Q: What is the target, and where does the binder sit?

A: It is an antitoxin Xre/MbcA/ParS-like toxin-binding domain-containing protein from Pseudomonadota. The binder, a nanobody, covers a mostly helical site with both hydrophobic and charged side chains.

Q: Here is the target: MTENFAVQYSKVLKRATQVLGSREAAERWMAAPALGLERRRPIDMLSNAEDLEVLETFLGRIEYGVYH

And here is the starting nanobody: QVQLQESGGGLVQPGSSLRLSCAASGFTFSDYDRHWVRQAPGKGPEWVSIILRFLGATNYATSVKGRFSISRDNPSKTLYLQMNSLRPEDSAVYYCARPRGGFSVSSNLLDALDYRGQGTQVTVSS

Modelled complex:
Amino acid sequence: MTENFAVQYSKVLKRATQVLGSREAAERWMAAPALGLERRRPIDMLSNAEDLEVLETFLGRIEYGVYH
Amino acid sequence: QVQLQESGGGLVQPGSSLRLSCAASGFTFSDYDRHWVRQAPGKGPEWVSIILRFLGATNYATSVKGRFSISRDNPSKTLYLQMNSLRPEDSAVYYCARPRGGFSVSSNLLDALDYRGQGTQVTVSS
Repeated sequence: MTENFAVQYSKVLKRATQVLGSREAAERWMAAPALGLERRRPIDMLSNAEDLEVLETFLGRIEYGVYH
Repeated sequence: QVQLQESGGGLVQPGSSLRLSCAASGFTFSDYDRHWVRQAPGKGPEWVSIILRFLGATNYATSVKGRFSISRDNPSKTLYLQMNSLRPEDSAVYYCARPRGGFSVSSNLLDALDYRGQGTQVTVSS
């Protein structure tokens, strides 16, 4: 359970770095409330599968979706 | 060279408080997210808490949320863990950590963190 946070943090940070273009951008995203996440911070969404799926969908929409 | 030195542990009764410190050197303290990890005898390491380098955002393991508080003081290069309402199950060696450079997508959670200090022992018993 607690190991899952450290792995999920690393995986999500790496994915967000790829999508947002830099590690700094991904780290800022992780720390900040986002309107597209109902003002939740991504770091608060790493402890269950439902929230992880929401995060991946959010990043996927940035990478391939409406904002191209 | 990266050096991490934990202190502030001790033997206390259940319900007590302790504040752990981690002095750091050999790297730019404010450039890294910081973590606490603990290891009880006969168990694998357990992640406890994170403070991000941006906005001071924090998170905690479910087992300590509401009782423990992570903080840092960038000028003194010191990371803290305030532990309140201590329980016997909190007994462990506590380590401070930072992310490793060159992250691997390993299934081993603790390969992602660098915790090289000797740790500080916390023992909670009646």

How should I read the comparisons?

A: Each design is compared with the reference, the best one so far. All structures and effects are model predictions, untested by experiment. Replacements are always in the binder, and numbering runs sequentially along each chain.

Q: What does I50W/F54Q/L55V do in CDR2?

A: It is expected to reduce affinity greatly. Originally, I50 lies against target F5, Y9 and I43, F54 against target E24, E27 and R28, and L55 against target A31 and A32. The variant cannot be placed reliably, and no single replacement can be blamed.

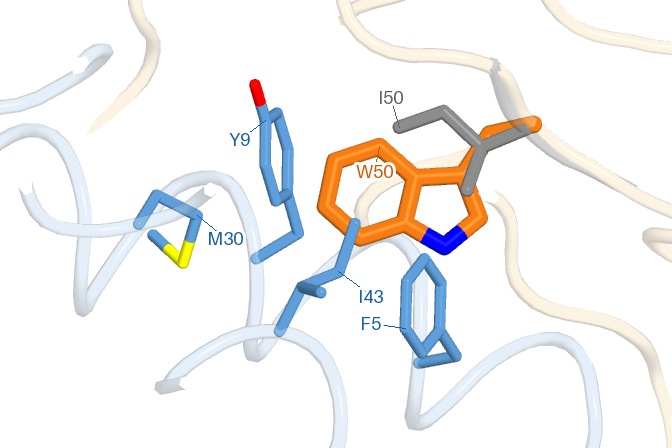
I50W overlaid on the reference pose near target F5, Y9 and I43, with the old side chain gray, the new orange and target residues blue. Here and below, any dashes link polar atoms that lie close in one sampled model; only those that persist from model to model count as bonds in the text.

Q: And R53N/T58Y/L109R?

A: The predicted effect is strongly negative, with no dependable binding geometry. Asparagine cannot keep R53's salt bridge to target E27, and arginine puts a charge where L109 meets target N4 and A6. Either may hurt, as might disturbing T58's backbone hydrogen bond to target R41.

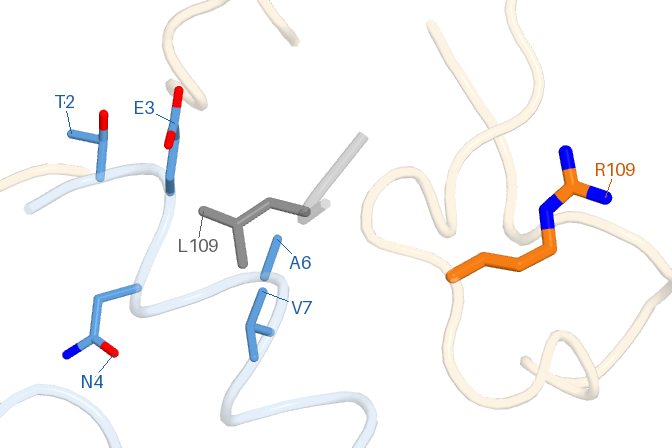
L109R overlaid on the reference pose near target N4, A6 and V7.

Q: What about R53Y/N59P?

A: Predicted affinity falls sharply, and the docking is uncertain. The salt-bridging arginine is again removed. N59 normally touches target F5 and I43 and hydrogen-bonds to the latter's backbone, whereas proline cannot donate a hydrogen bond.

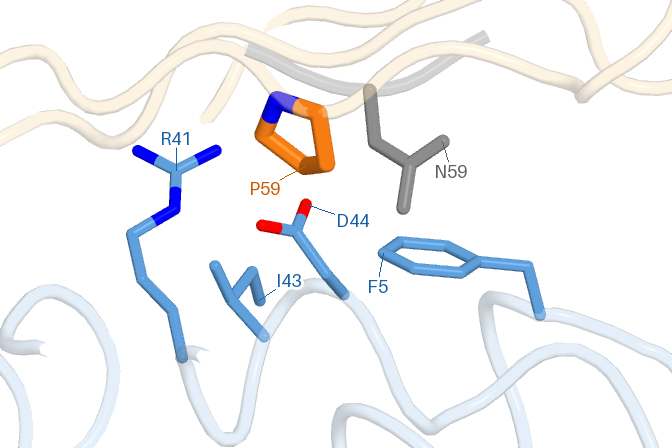
N59P beside target F5, R41 and I43.

Q: How does L52N/R53N/F54Y fare?

A: A large loss of affinity is expected, and no convincing complex emerges. L52 occupies a hydrophobic patch formed by target Y9, M30, A31 and I43, which probably suits polar asparagine poorly, though the other replacements may contribute.

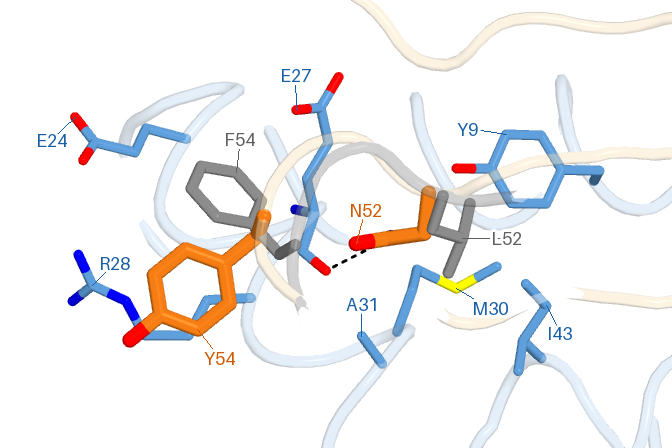
L52N/F54Y near target Y9, E27, R28 and M30.

Q: What does L52M do alone?

A: It is expected to enhance affinity, and this design replaces the start as the reference. Methionine keeps leucine's partners and also reaches target E27, suggesting that a longer, flexible hydrophobic chain fits well here.

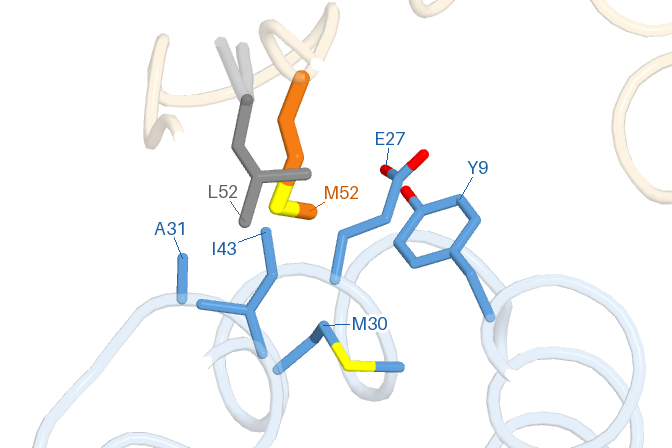
L52M among target Y9, E27, M30, A31 and I43.

Q: And M52A?

A: The predicted effect is negative, so M52 stays. Alanine only grazes target A31, and the binder shifts. A methyl group is probably too small to fill the patch.

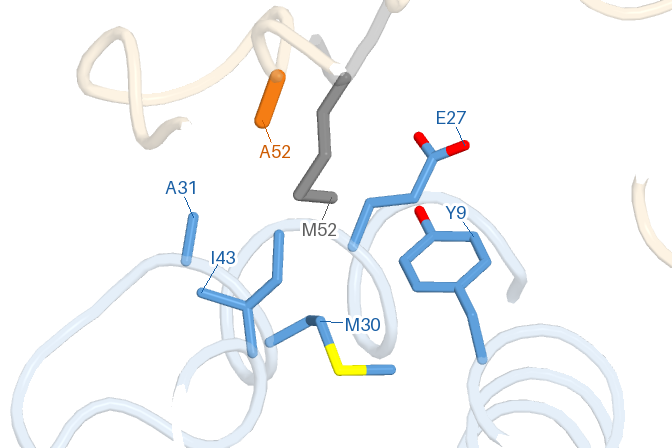
M52A facing target Y9, M30, A31 and I43.

Q: What happens with R34M/S107D?

A: The predicted effect is positive, and both are carried forward. In CDR3, S107 only brushes target V7, while D107 forms a salt bridge with target K11. That pairing is a plausible cause, but CDR1 position 34 could act indirectly despite having no stable target contact in either form.

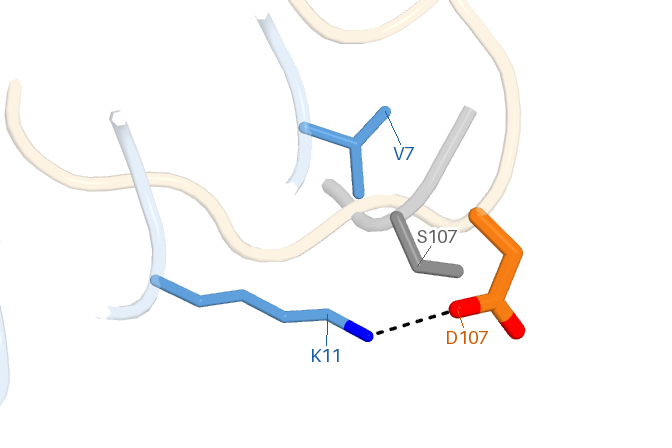
S107D beside target V7 and K11.

Q: What about F54V?

A: Predicted affinity is essentially unchanged, and the reference keeps F54. Valine loses target A31 but still meets target E27 and R28, so an aromatic ring seems dispensable.

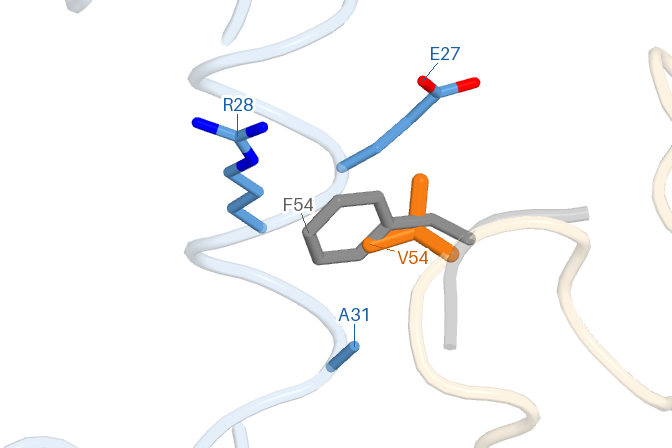
F54V near target E27, R28 and A31.

Q: How does H35F/M52L/R53K compare?

A: It is expected to enhance affinity and becomes the reference. In CDR1, H35 touches only target A6, whereas F35 also reaches target F5 and Y9. L52 gives up target Y9 and E27, and K53 keeps the salt bridge to target E27 but loses that to E24. The added aromatic packing may outweigh these losses, although this design does not separate the effects.

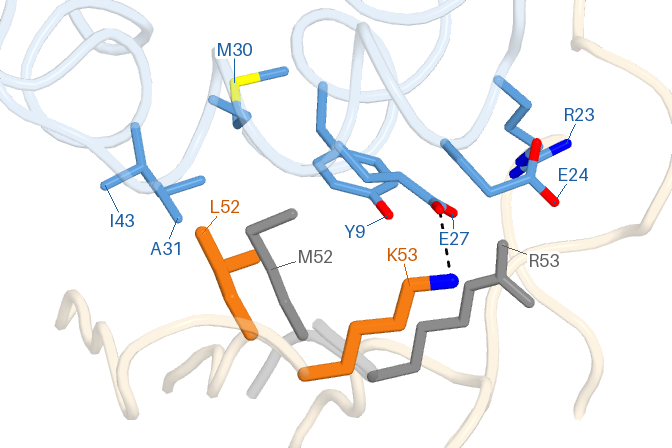
M52L/R53K near target Y9, E24, E27 and M30.

Q: And D33I/I50Y?

A: The predicted effect is strongly negative, leaving no trustworthy placement. Isoleucine cannot reproduce D33's side-chain hydrogen bond to target Y9, and tyrosine may crowd the space I50 fills beside target F5, Y9 and I43.

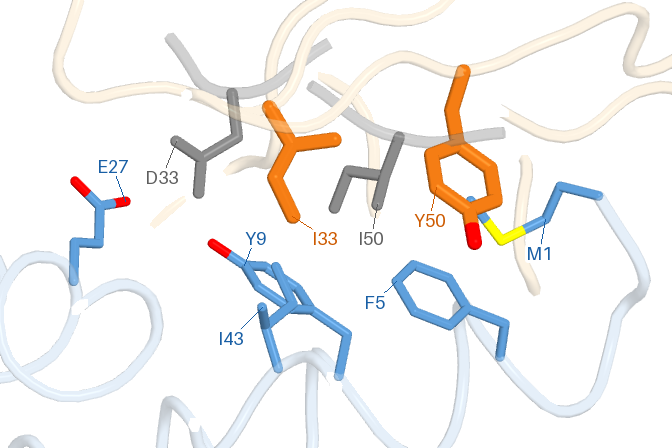
D33I/I50Y near target F5, Y9, E27 and I43.

Q: What does R100D/F103Q/D107Y do in CDR3?

A: The predicted effect is neutral, so the reference stands. D100 gains a backbone hydrogen bond to target R23, which R100 only skims. Q103 loses most of the packing along target L13, K14, T17 and R23, and Y107 loses the salt bridge to target K11. The contacts do not explain why this costs so little.

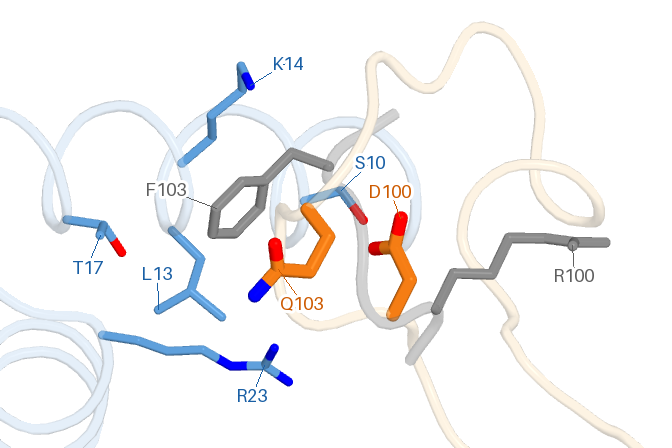
R100D/F103Q near target L13, K14, T17 and R23.

Q: And L55R/G101P/L109I?

A: Little change in affinity is expected, and none is kept. The contacts persist: position 55 with target A31 and A32, the backbone at 101 with target R23, and position 109 with target A6.

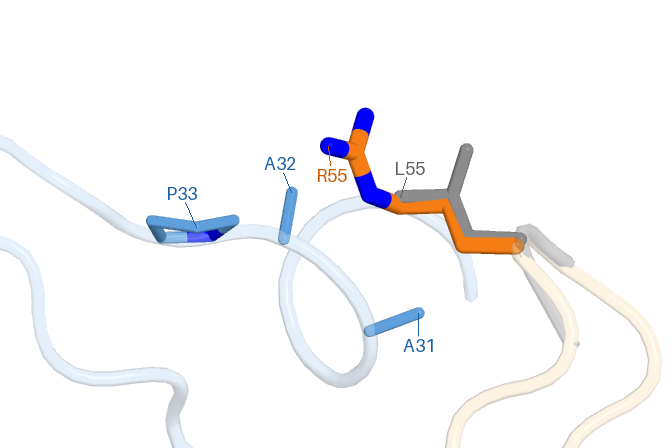
L55R beside target A31, A32 and P33.

Q: What does I50W do by itself?

A: It is expected to reduce affinity severely, and the binder has no reliable orientation. The bulky indole probably cannot fit where isoleucine nestles against target F5, Y9 and I43.

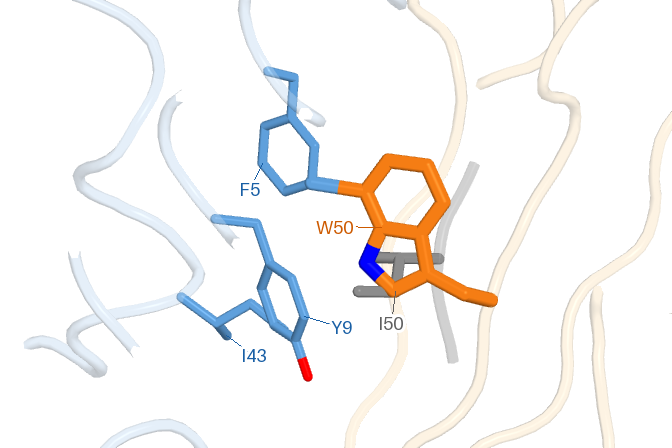
I50W beside target F5, Y9 and I43.

Q: How about L52Y/S106F?

A: A steep drop in affinity is predicted, with no credible complex to inspect. Tyrosine may be too large for L52's place against target M30, A31 and I43. Phenylalanine also adds bulk where S106 lightly contacts target V7 and K11.

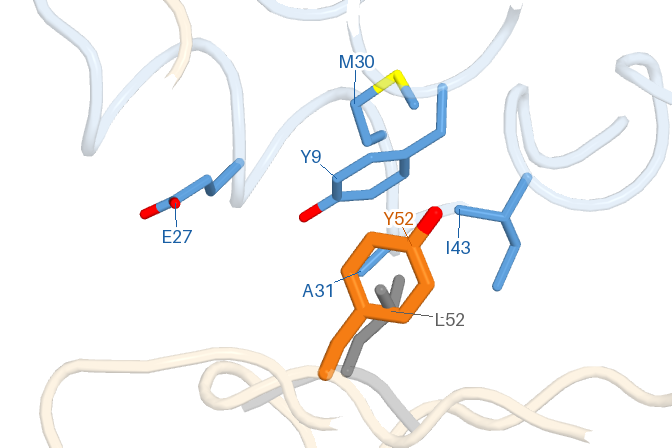
L52Y near target Y9, M30, A31 and I43.

Q: And H35 restored, as part of F35H/L55I/S106M?

A: The predicted effect is strongly negative. H35 keeps none of phenylalanine's contacts with target F5, A6 and Y9. I55 moves toward target E27 and R28, gaining a backbone hydrogen bond to E27, while M106 stays peripheral. Lost packing at 35 is a likely contributor, but is not isolated.

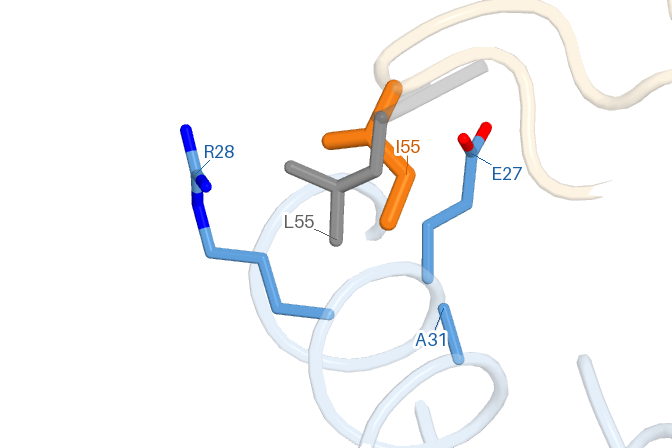
L55I near target E27, R28 and A31, with the old binder overlaid on the new pose.

Q: What about F54Q/G101Y?

A: This pair is expected to reduce affinity. Q54 still meets target E27 and R28. Y101 trades a backbone hydrogen bond to target R23 for packing against target L13, T17 and R23 and a hydrogen bond to T17. Binder F103 loses target L13 and T17, suggesting that the rings compete for one surface.

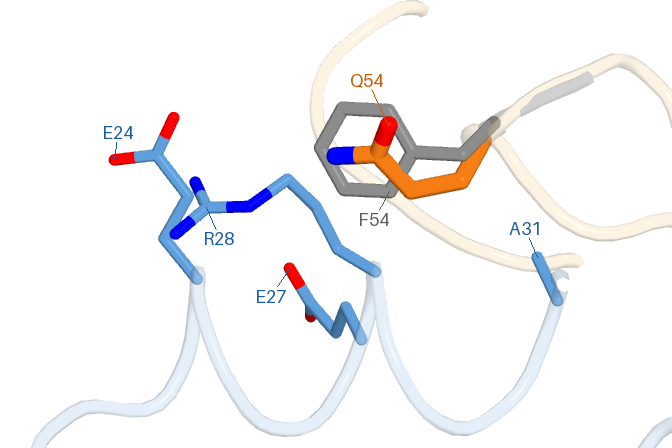
F54Q near target E24, E27 and R28.

Q: What does F103Y do?

A: Predicted affinity holds level, so F103 remains. Tyrosine still lies along target L13, K14 and R23 and adds hydrogen bonds to target T17 and R23. These may merely repay the cost of taking polar groups out of water.

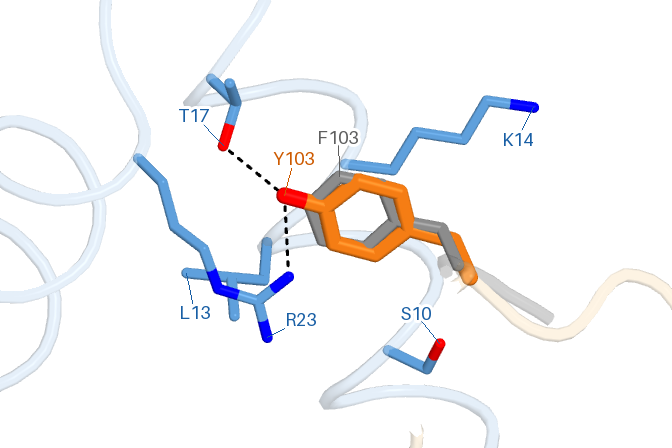
F103Y beside target L13, K14, T17 and R23.

Q: And I50W/S106I/L113I?

A: The predicted effect is negative. W50 finds a place here, but exchanges target I43 for A6, while binder F35 loses target F5. I106 gains packing with target A6 and V7 and a backbone hydrogen bond to target S10, and I113 loses target A6. The accompanying replacements may partly offset tryptophan's bulk.

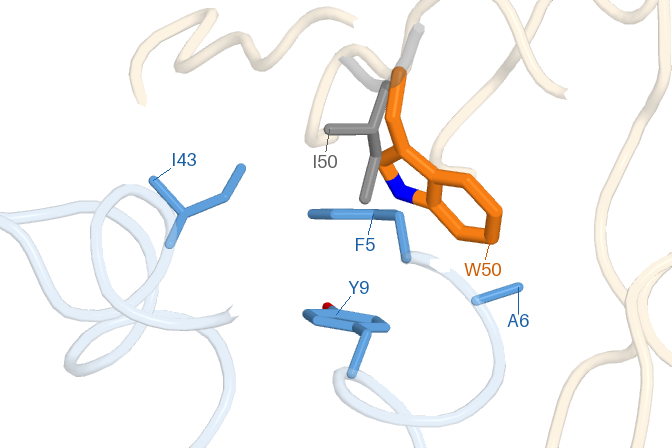
I50W among target F5, A6, Y9 and I43.

Q: Which design comes out best overall?

A: The one carrying R34M/H35F/R53K/S107D, with position 52 back at leucine. Its predicted affinity is far above the start's, and its interface is modelled with confidence.

Its sequence is: QVQLQESGGGLVQPGSSLRLSCAASGFTFSDYDMFWVRQAPGKGPEWVSIILKFLGATNYATSVKGRFSISRDNPSKTLYLQMNSLRPEDSAVYYCARPRGGFSVSDNLLDALDYRGQGTQVTVSS

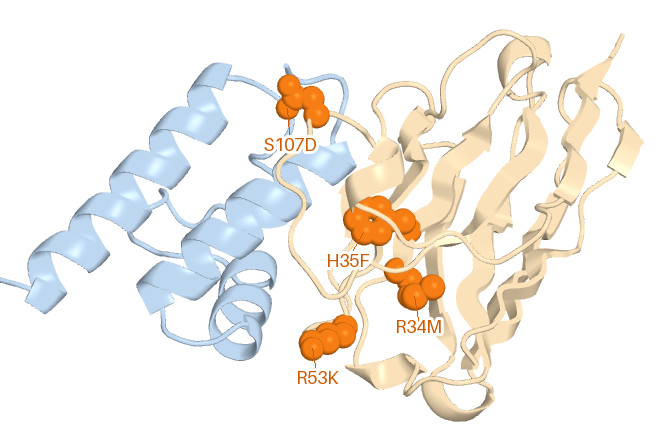
The final complex, with the target pale blue, the binder pale orange and side chains that differ from the start as orange spheres.

Q: What does this target want from a binder?

A: The predictions favor a closely fitted hydrophobic center: phenylalanine at binder position 35 and isoleucine at 50 against target F5 and Y9, with leucine or methionine at 52 against target M30, A31 and I43. Around it, they favor keeping D33's hydrogen bond to target Y9 and a positive charge at 53 facing target E27. Aspartate at 107 suits target K11, and an aromatic ring at 103 suits target L13 and K14, though neither appears essential. Binder positions 54, 55 and 109 tolerate some variation.

The clearest things to avoid are tryptophan at 50 and alanine at 52. Tyrosine at 50, 52 or 101, asparagine at 52 and proline at 59 also look unfavorable, though they are seen only alongside other replacements.